Q: A tyrosine on this Algoriphagus toxin lies ringed by side chains from an 87-residue minibinder.

The target sequence is MASYRLSVKAEEDLTEIYTYGILQFGYSQAGRYTAGLEETLLNLAQFLYLGKESNFLYRGLREFIYKSHLIFYLIEEEGILIVRILHQSRDYKNFI

The starting binder is DDDDDIDDEFDGLSPRLRRAIKSLMALLEEARRSPDPNLPKEVEDRLKKLMRFGPRDGFRYLWLALRMLARRERRRGRDDDDDDDDF

The predicted pose of the binder on its target:
Amino acid sequence: MASYRLSVKAEEDLTEIYTYGILQFGYSQAGRYTAGLEETLLNLAQFLYLGKESNFLYRGLREFIYKSHLIFYLIEEEGILIVRILHQSRDYKNFI
Amino acid sequence: DDDDDIDDEFDGLSPRLRRAIKSLMALLEEARRSPDPNLPKEVEDRLKKLMRFGPRDGFRYLWLALRMLARRERRRGRDDDDDDDDF
């Protein structure tokens, strides 16, 4: 069964995204964002190569755009590891 | 007020997890209505705790909490006692 797991930093990224989104945009928009984000993570776990390669940041790293964020992940033997989820406006080269 | 819908949605969850989700919901409502600058940090800390029950389960439980809160917010806006039907 295809699955994803979150790094510690990716978990922290998510709590920041949700805190900001809930307080700034409200429950309905945050809920839709949350559901779409998890669906995206599940799709990446099923279709491992959907994200484009970002080997210049780290060998084997892939990135995929979901709305205003970039999802960075590595392919594992039994799924994917979500490494970071960062807002597109960030200079993510300093955070990987 | 009837909170039975919340309990039905979370049927099969441990009592500890149900309390954590309900506590999160109450904190979120307070944080949205209050200008207290400590509340965003409290929200962040509570979400971290929720994610630690199970990262994928934390995701699901947050989504359920947000859906329930969105329903409450819509219901309050539509069900004011003195308002006409055509809001």

Which tyrosine is it, and what surrounds it?

A: It is target Y27, met by binder helices 2 and 4. Binder helix 3 lies along target T15, Y18, T19 and L23, while helix 4 also covers target G31, A35 and E38. All structures and outcomes here come from comparing computed models, and none is measured.

Q: What does the binder change L47Q do?

A: It is predicted to impair binding severely. In helix 3, binder L47 rests against target T15 and Y18, which glutamine only grazes. A polar amide is probably a poor substitute for leucine beside the aromatic ring. The parent sequence, meaning the best design so far, stays as it is.

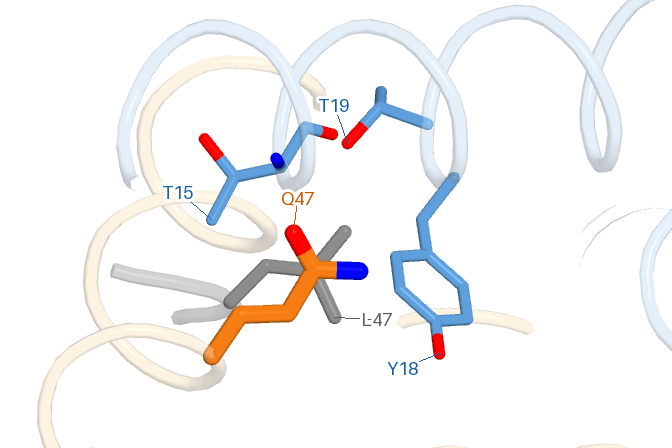
L47Q is shown with the old side chain in gray, the new one in orange, and target T15, Y18 and T19 in blue. Only one of the repeated predictions is pictured each time, with dashes for its possible hydrogen bonds; the text follows the consensus of the predictions, so the two can differ.

Q: And F87M, at the binder's C-terminus?

A: This variant is predicted to improve binding and becomes the parent sequence. Binder F87 has no stable partner, whereas methionine settles against target G21, F25, A30 and Y33. Binder M51 also reaches target E11, though helix 4 loses contact with target L14 and S28. The flexible side chain may suit that largely nonpolar patch, but the shifts elsewhere could matter too.

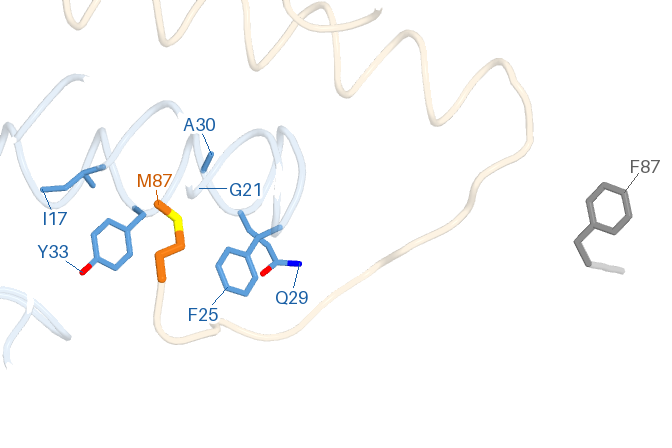
F87M is shown near target G21, F25, A30 and Y33, with the old binder laid onto the new pose.

Q: How does L28A fare?

A: It is expected to impair binding greatly, so leucine stays. From helix 2, binder L28 presses against target I22, while alanine merely brushes I22 and L23. Binder R32 also loses target Y27, and binder V43 loses target T19. A methyl group seems too short to maintain this hydrophobic packing.

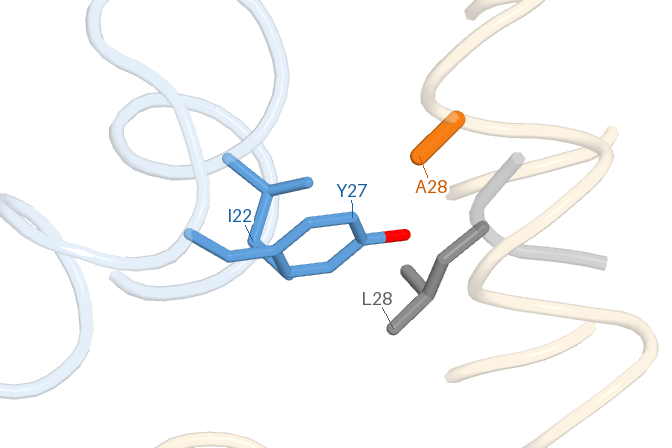
L28A is shown beside target I22 and Y27.

Q: What about V43S?

A: The prediction is sharply impaired binding, and the change is dropped. Binder V43, in helix 3, sits against target T19. With serine, the binder cannot be placed reliably, so its new contacts are unknown. Losing nonpolar contact with the threonine is a plausible cause.

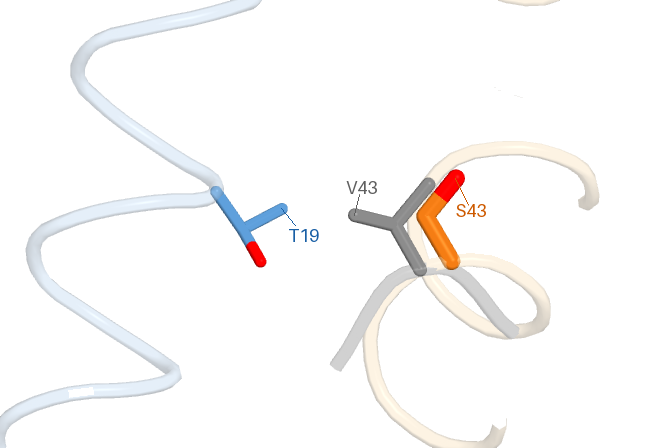
V43S is shown next to target T19.

Q: What happens with F59W?

A: Predicted binding is about the same, and the parent sequence keeps F59. This helix 4 residue touches target Y18 and E38. Tryptophan retains both, adds target L14, T34 and L37, and hydrogen-bonds to target Y4. However, binder M51 loses target E11 and binder M87 loses target F25, which may offset the gains.

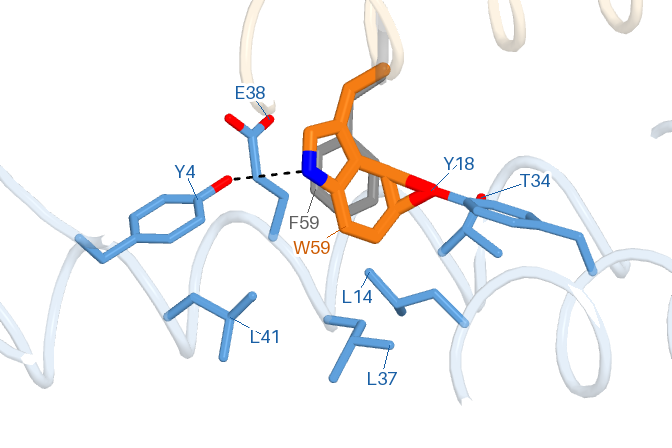
F59W is shown among target Y4, L14, Y18, T34, L37 and E38.

Q: And M51W?

A: It improves predicted binding and is carried forward. Binder M51, in helix 3, contacts only target E11. Tryptophan lies against target E11 and L14, with hydrogen bonds to the E11 backbone and to target T15. Its broad ring and NH donor appear to suit this mixed polar and nonpolar surface. Neighbors adjust too: binder E44 moves from target T19 to T15, and binder L47 does the reverse.

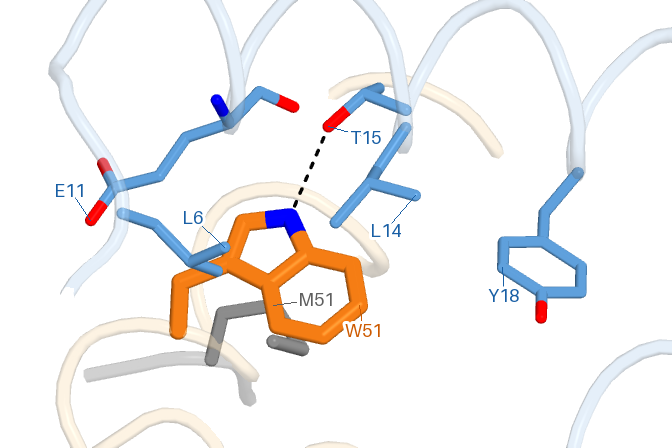
M51W is shown with target L6, E11, L14, T15 and Y18.

Q: What does reversing a charge with E44K do?

A: It leaves modelled binding essentially unchanged and is not kept. Binder E44, in helix 3, touches target T15. Lysine also reaches target T19 and forms a salt bridge with target E16. Such a bridge may bring little because both charges already interact well with water.

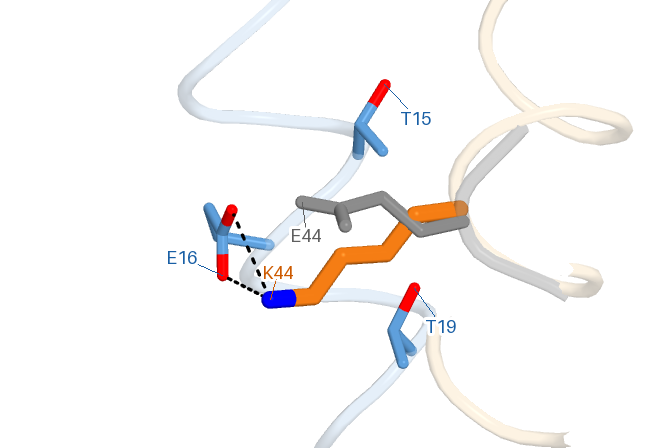
E44K is shown alongside target T15, E16 and T19.

Q: How does W51E turn out?

A: Binding is predicted to be heavily impaired, so W51 remains. The tryptophan engages target E11, L14 and T15, but the glutamate variant yields no trustworthy arrangement to compare. Removing the ring and bringing a negative charge near target E11 could both contribute.

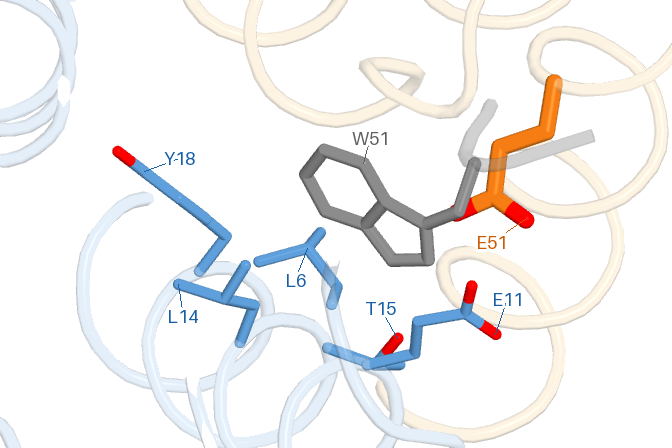
W51E is shown near target E11, L14 and T15, with the variant laid onto the earlier design's pose.

Q: What about D86Q, in the binder's tail?

A: It makes no appreciable difference to predicted binding, and D86 stays. Aspartate has no lasting contact, while glutamine touches target F25 and has backbone hydrogen bonding with target Q29 and S68. Contacts from a presumably mobile tail may be too fleeting to help.

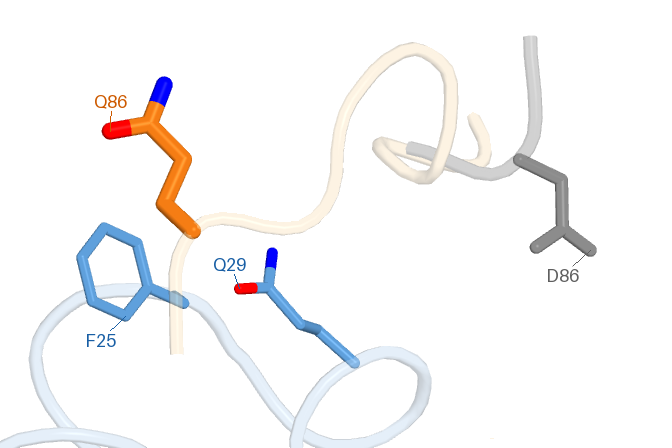
D86Q is shown by target F25 and Q29, with the old binder laid onto the new pose.

Q: And D8R, in helix 1?

A: This change is predicted to improve binding and joins the parent sequence. Neither side chain contacts the target consistently. Elsewhere, binder R56 gains target L42, and binder W63 hydrogen-bonds to the backbone of target G31 and meets target T34, which binder F59 releases. Reducing the binder's negative charge might help against an acidic site, but no direct contact explains the result.

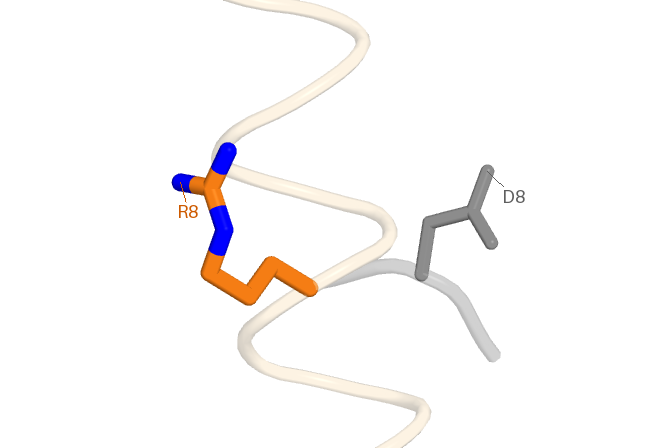
D8R is shown with the old binder laid onto the new pose and no target residue close enough to draw.

Q: What does D4E do in the same helix?

A: Computed binding holds level, and the change is left out. Binder position 4 has no persistent target contact with either residue, and its charge is the same.

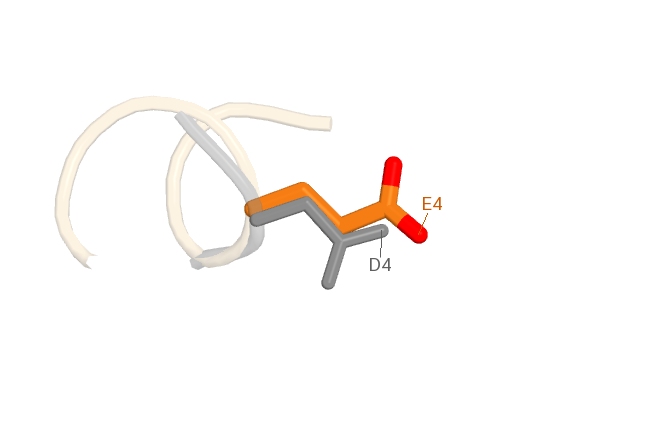
D4E is shown with no target residue near enough to draw.

Q: How about F59E?

A: A large impairment of binding is predicted, so F59 is retained. In the current parent sequence, its ring nestles among target Y4, L14, L37, E38 and L41. Glutamate hydrogen-bonds to target Y18, but gives up the leucine contacts and sits near the like charge of target E38. Binder L47 also loses target Y18 and T19. Since tryptophan is tolerated, this position seems to need a large hydrophobic side chain.

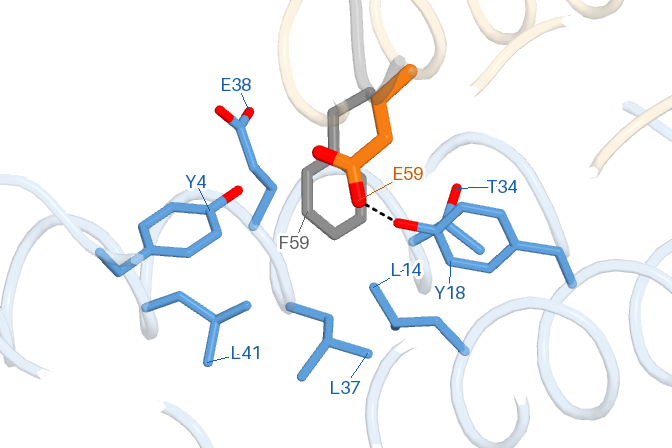
F59E is shown among target Y4, L14, Y18, L37, E38 and L41.

Q: What comes of D84E?

A: Expected binding hardly moves, and D84 stays. This binder tail residue has no regular partner, and the longer glutamate only skims target Q29, R32 and K67. Binder M87 gains a backbone hydrogen bond with target H69, to no evident benefit.

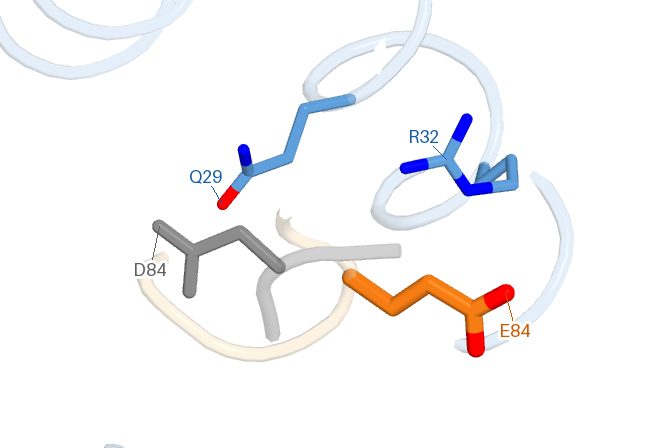
D84E is shown near target Q29 and R32.

Q: And D82N?

A: It is neutral for predicted binding and is not adopted. Neither residue holds on to the target from this part of the binder's tail. Removing a negative charge is therefore not automatically useful.

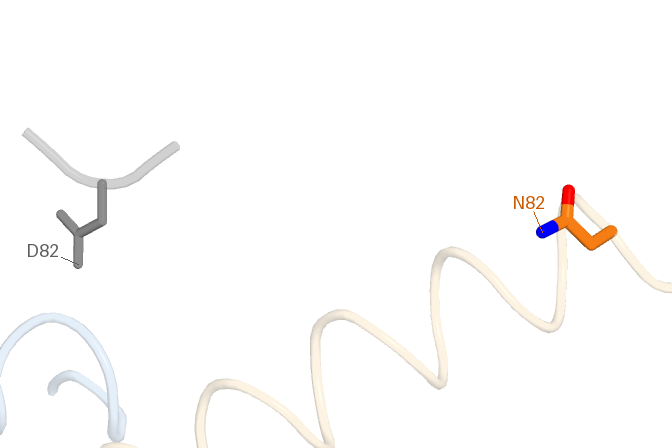
D82N is shown with the old binder laid onto the new pose and no target residue within drawing range.

Q: What does E44Q do?

A: Binding is predicted to stay much the same, so E44 remains. Glutamine keeps the contact with target T15 and adds target T19. With glutamate, lysine and glutamine faring alike, charge seems unimportant at this binder position.

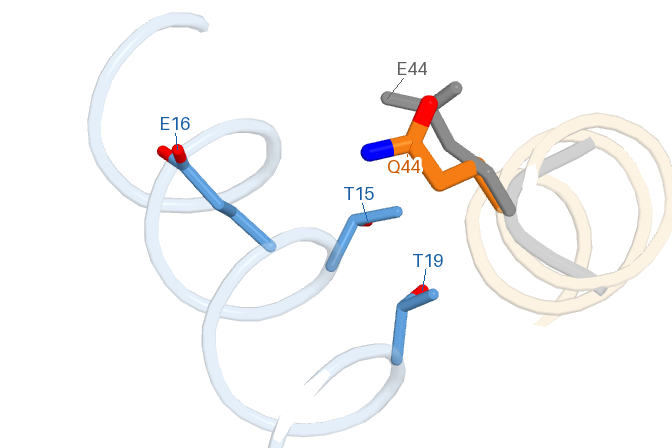
E44Q is shown beside target T15, E16 and T19.

Q: How does L69F fare?

A: It strongly impairs modelled binding and is discarded. Both leucine and phenylalanine lean on target Y27 from helix 4, so the differences lie elsewhere. Binder R32 loses target L23, binder L47 trades target Y18 and T19 for T15, and binder F59 gains target Y18 and T34. The bulkier ring may nudge the helices into a poorer fit.

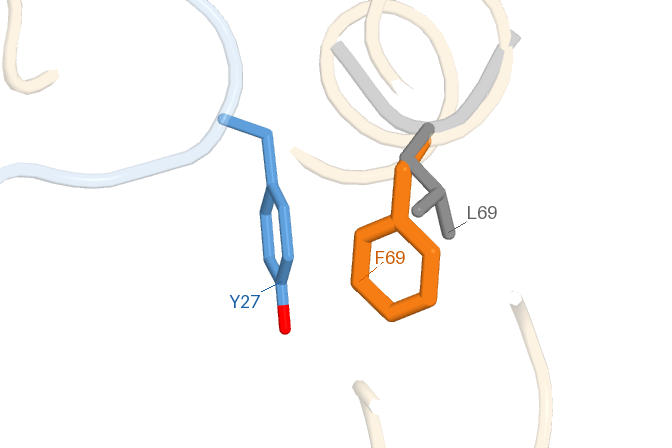
L69F is shown against target Y27.

Q: What about V43K?

A: This variant is predicted to impair binding, and valine is kept. Binder V43 touches target T19, whereas lysine finds no stable partner and the binder shifts. Binder R32 and P40 lose target L23, and binder E44 approaches the like charge of target E12. Together with V43S, this suggests a need for a compact nonpolar residue.

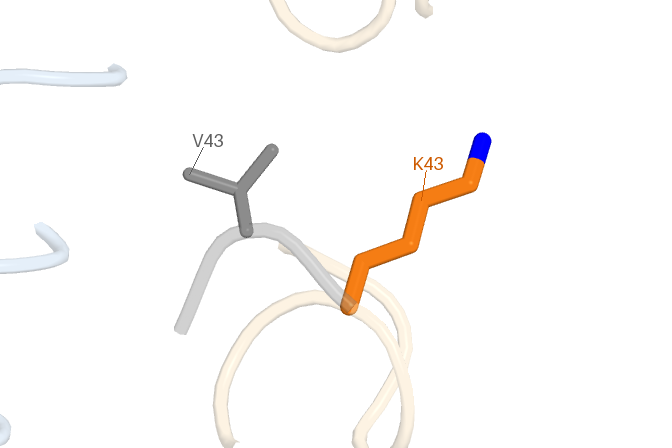
V43K is shown with the old binder laid onto the new pose and no target residue close enough to appear.

Q: And M87F?

A: Predicted binding is roughly equal, so M87 stays. In this parent sequence, methionine no longer has a settled contact. Phenylalanine spreads over target I17, Y18, G21, F25, Q29, A30 and Y33, with a backbone hydrogen bond to target S68. These contacts do not explain the tie. Given the earlier gain from F87M, the effect here probably depends on the rest of the binder.

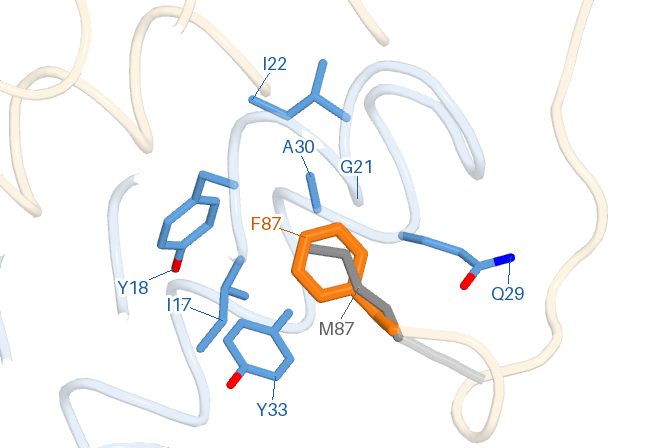
M87F is shown among target I17, Y18, G21, Q29, A30 and Y33.

Q: Which design comes out best overall?

A: It is D8R/M51W/F87M, which is predicted to bind far better than the starting binder and has a confidently modelled interface.

Its sequence is DDDDDIDREFDGLSPRLRRAIKSLMALLEEARRSPDPNLPKEVEDRLKKLWRFGPRDGFRYLWLALRMLARRERRRGRDDDDDDDDM

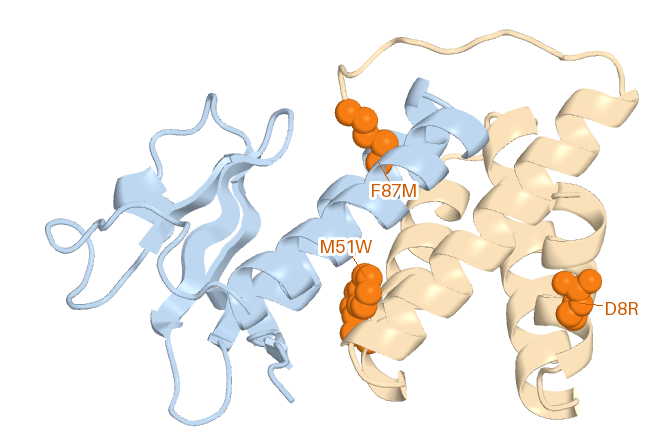
The whole final complex is shown with the target in pale blue, the binder in pale orange, and the side chains that differ from the start as orange spheres.

Q: What does this target want from a binder?

A: The predictions favor closely fitted nonpolar side chains along the target's helices: binder L28 against target I22, binder V43 against target T19, binder L47 against target Y18, and binder L69 against target Y27. They also favor large aromatics, with tryptophan at binder position 51 by target E11, L14 and T15, and phenylalanine or tryptophan at 59 by target L14, L37 and E38. Arginine at binder position 8 is favored for unclear reasons, position 44 accepts varied polar residues, and added tail contacts are an unreliable guide. The models argue against shrinking binder L28, enlarging L69 to phenylalanine, making 43 or 47 polar, or placing acidic residues at 51 and 59 near the target's glutamates.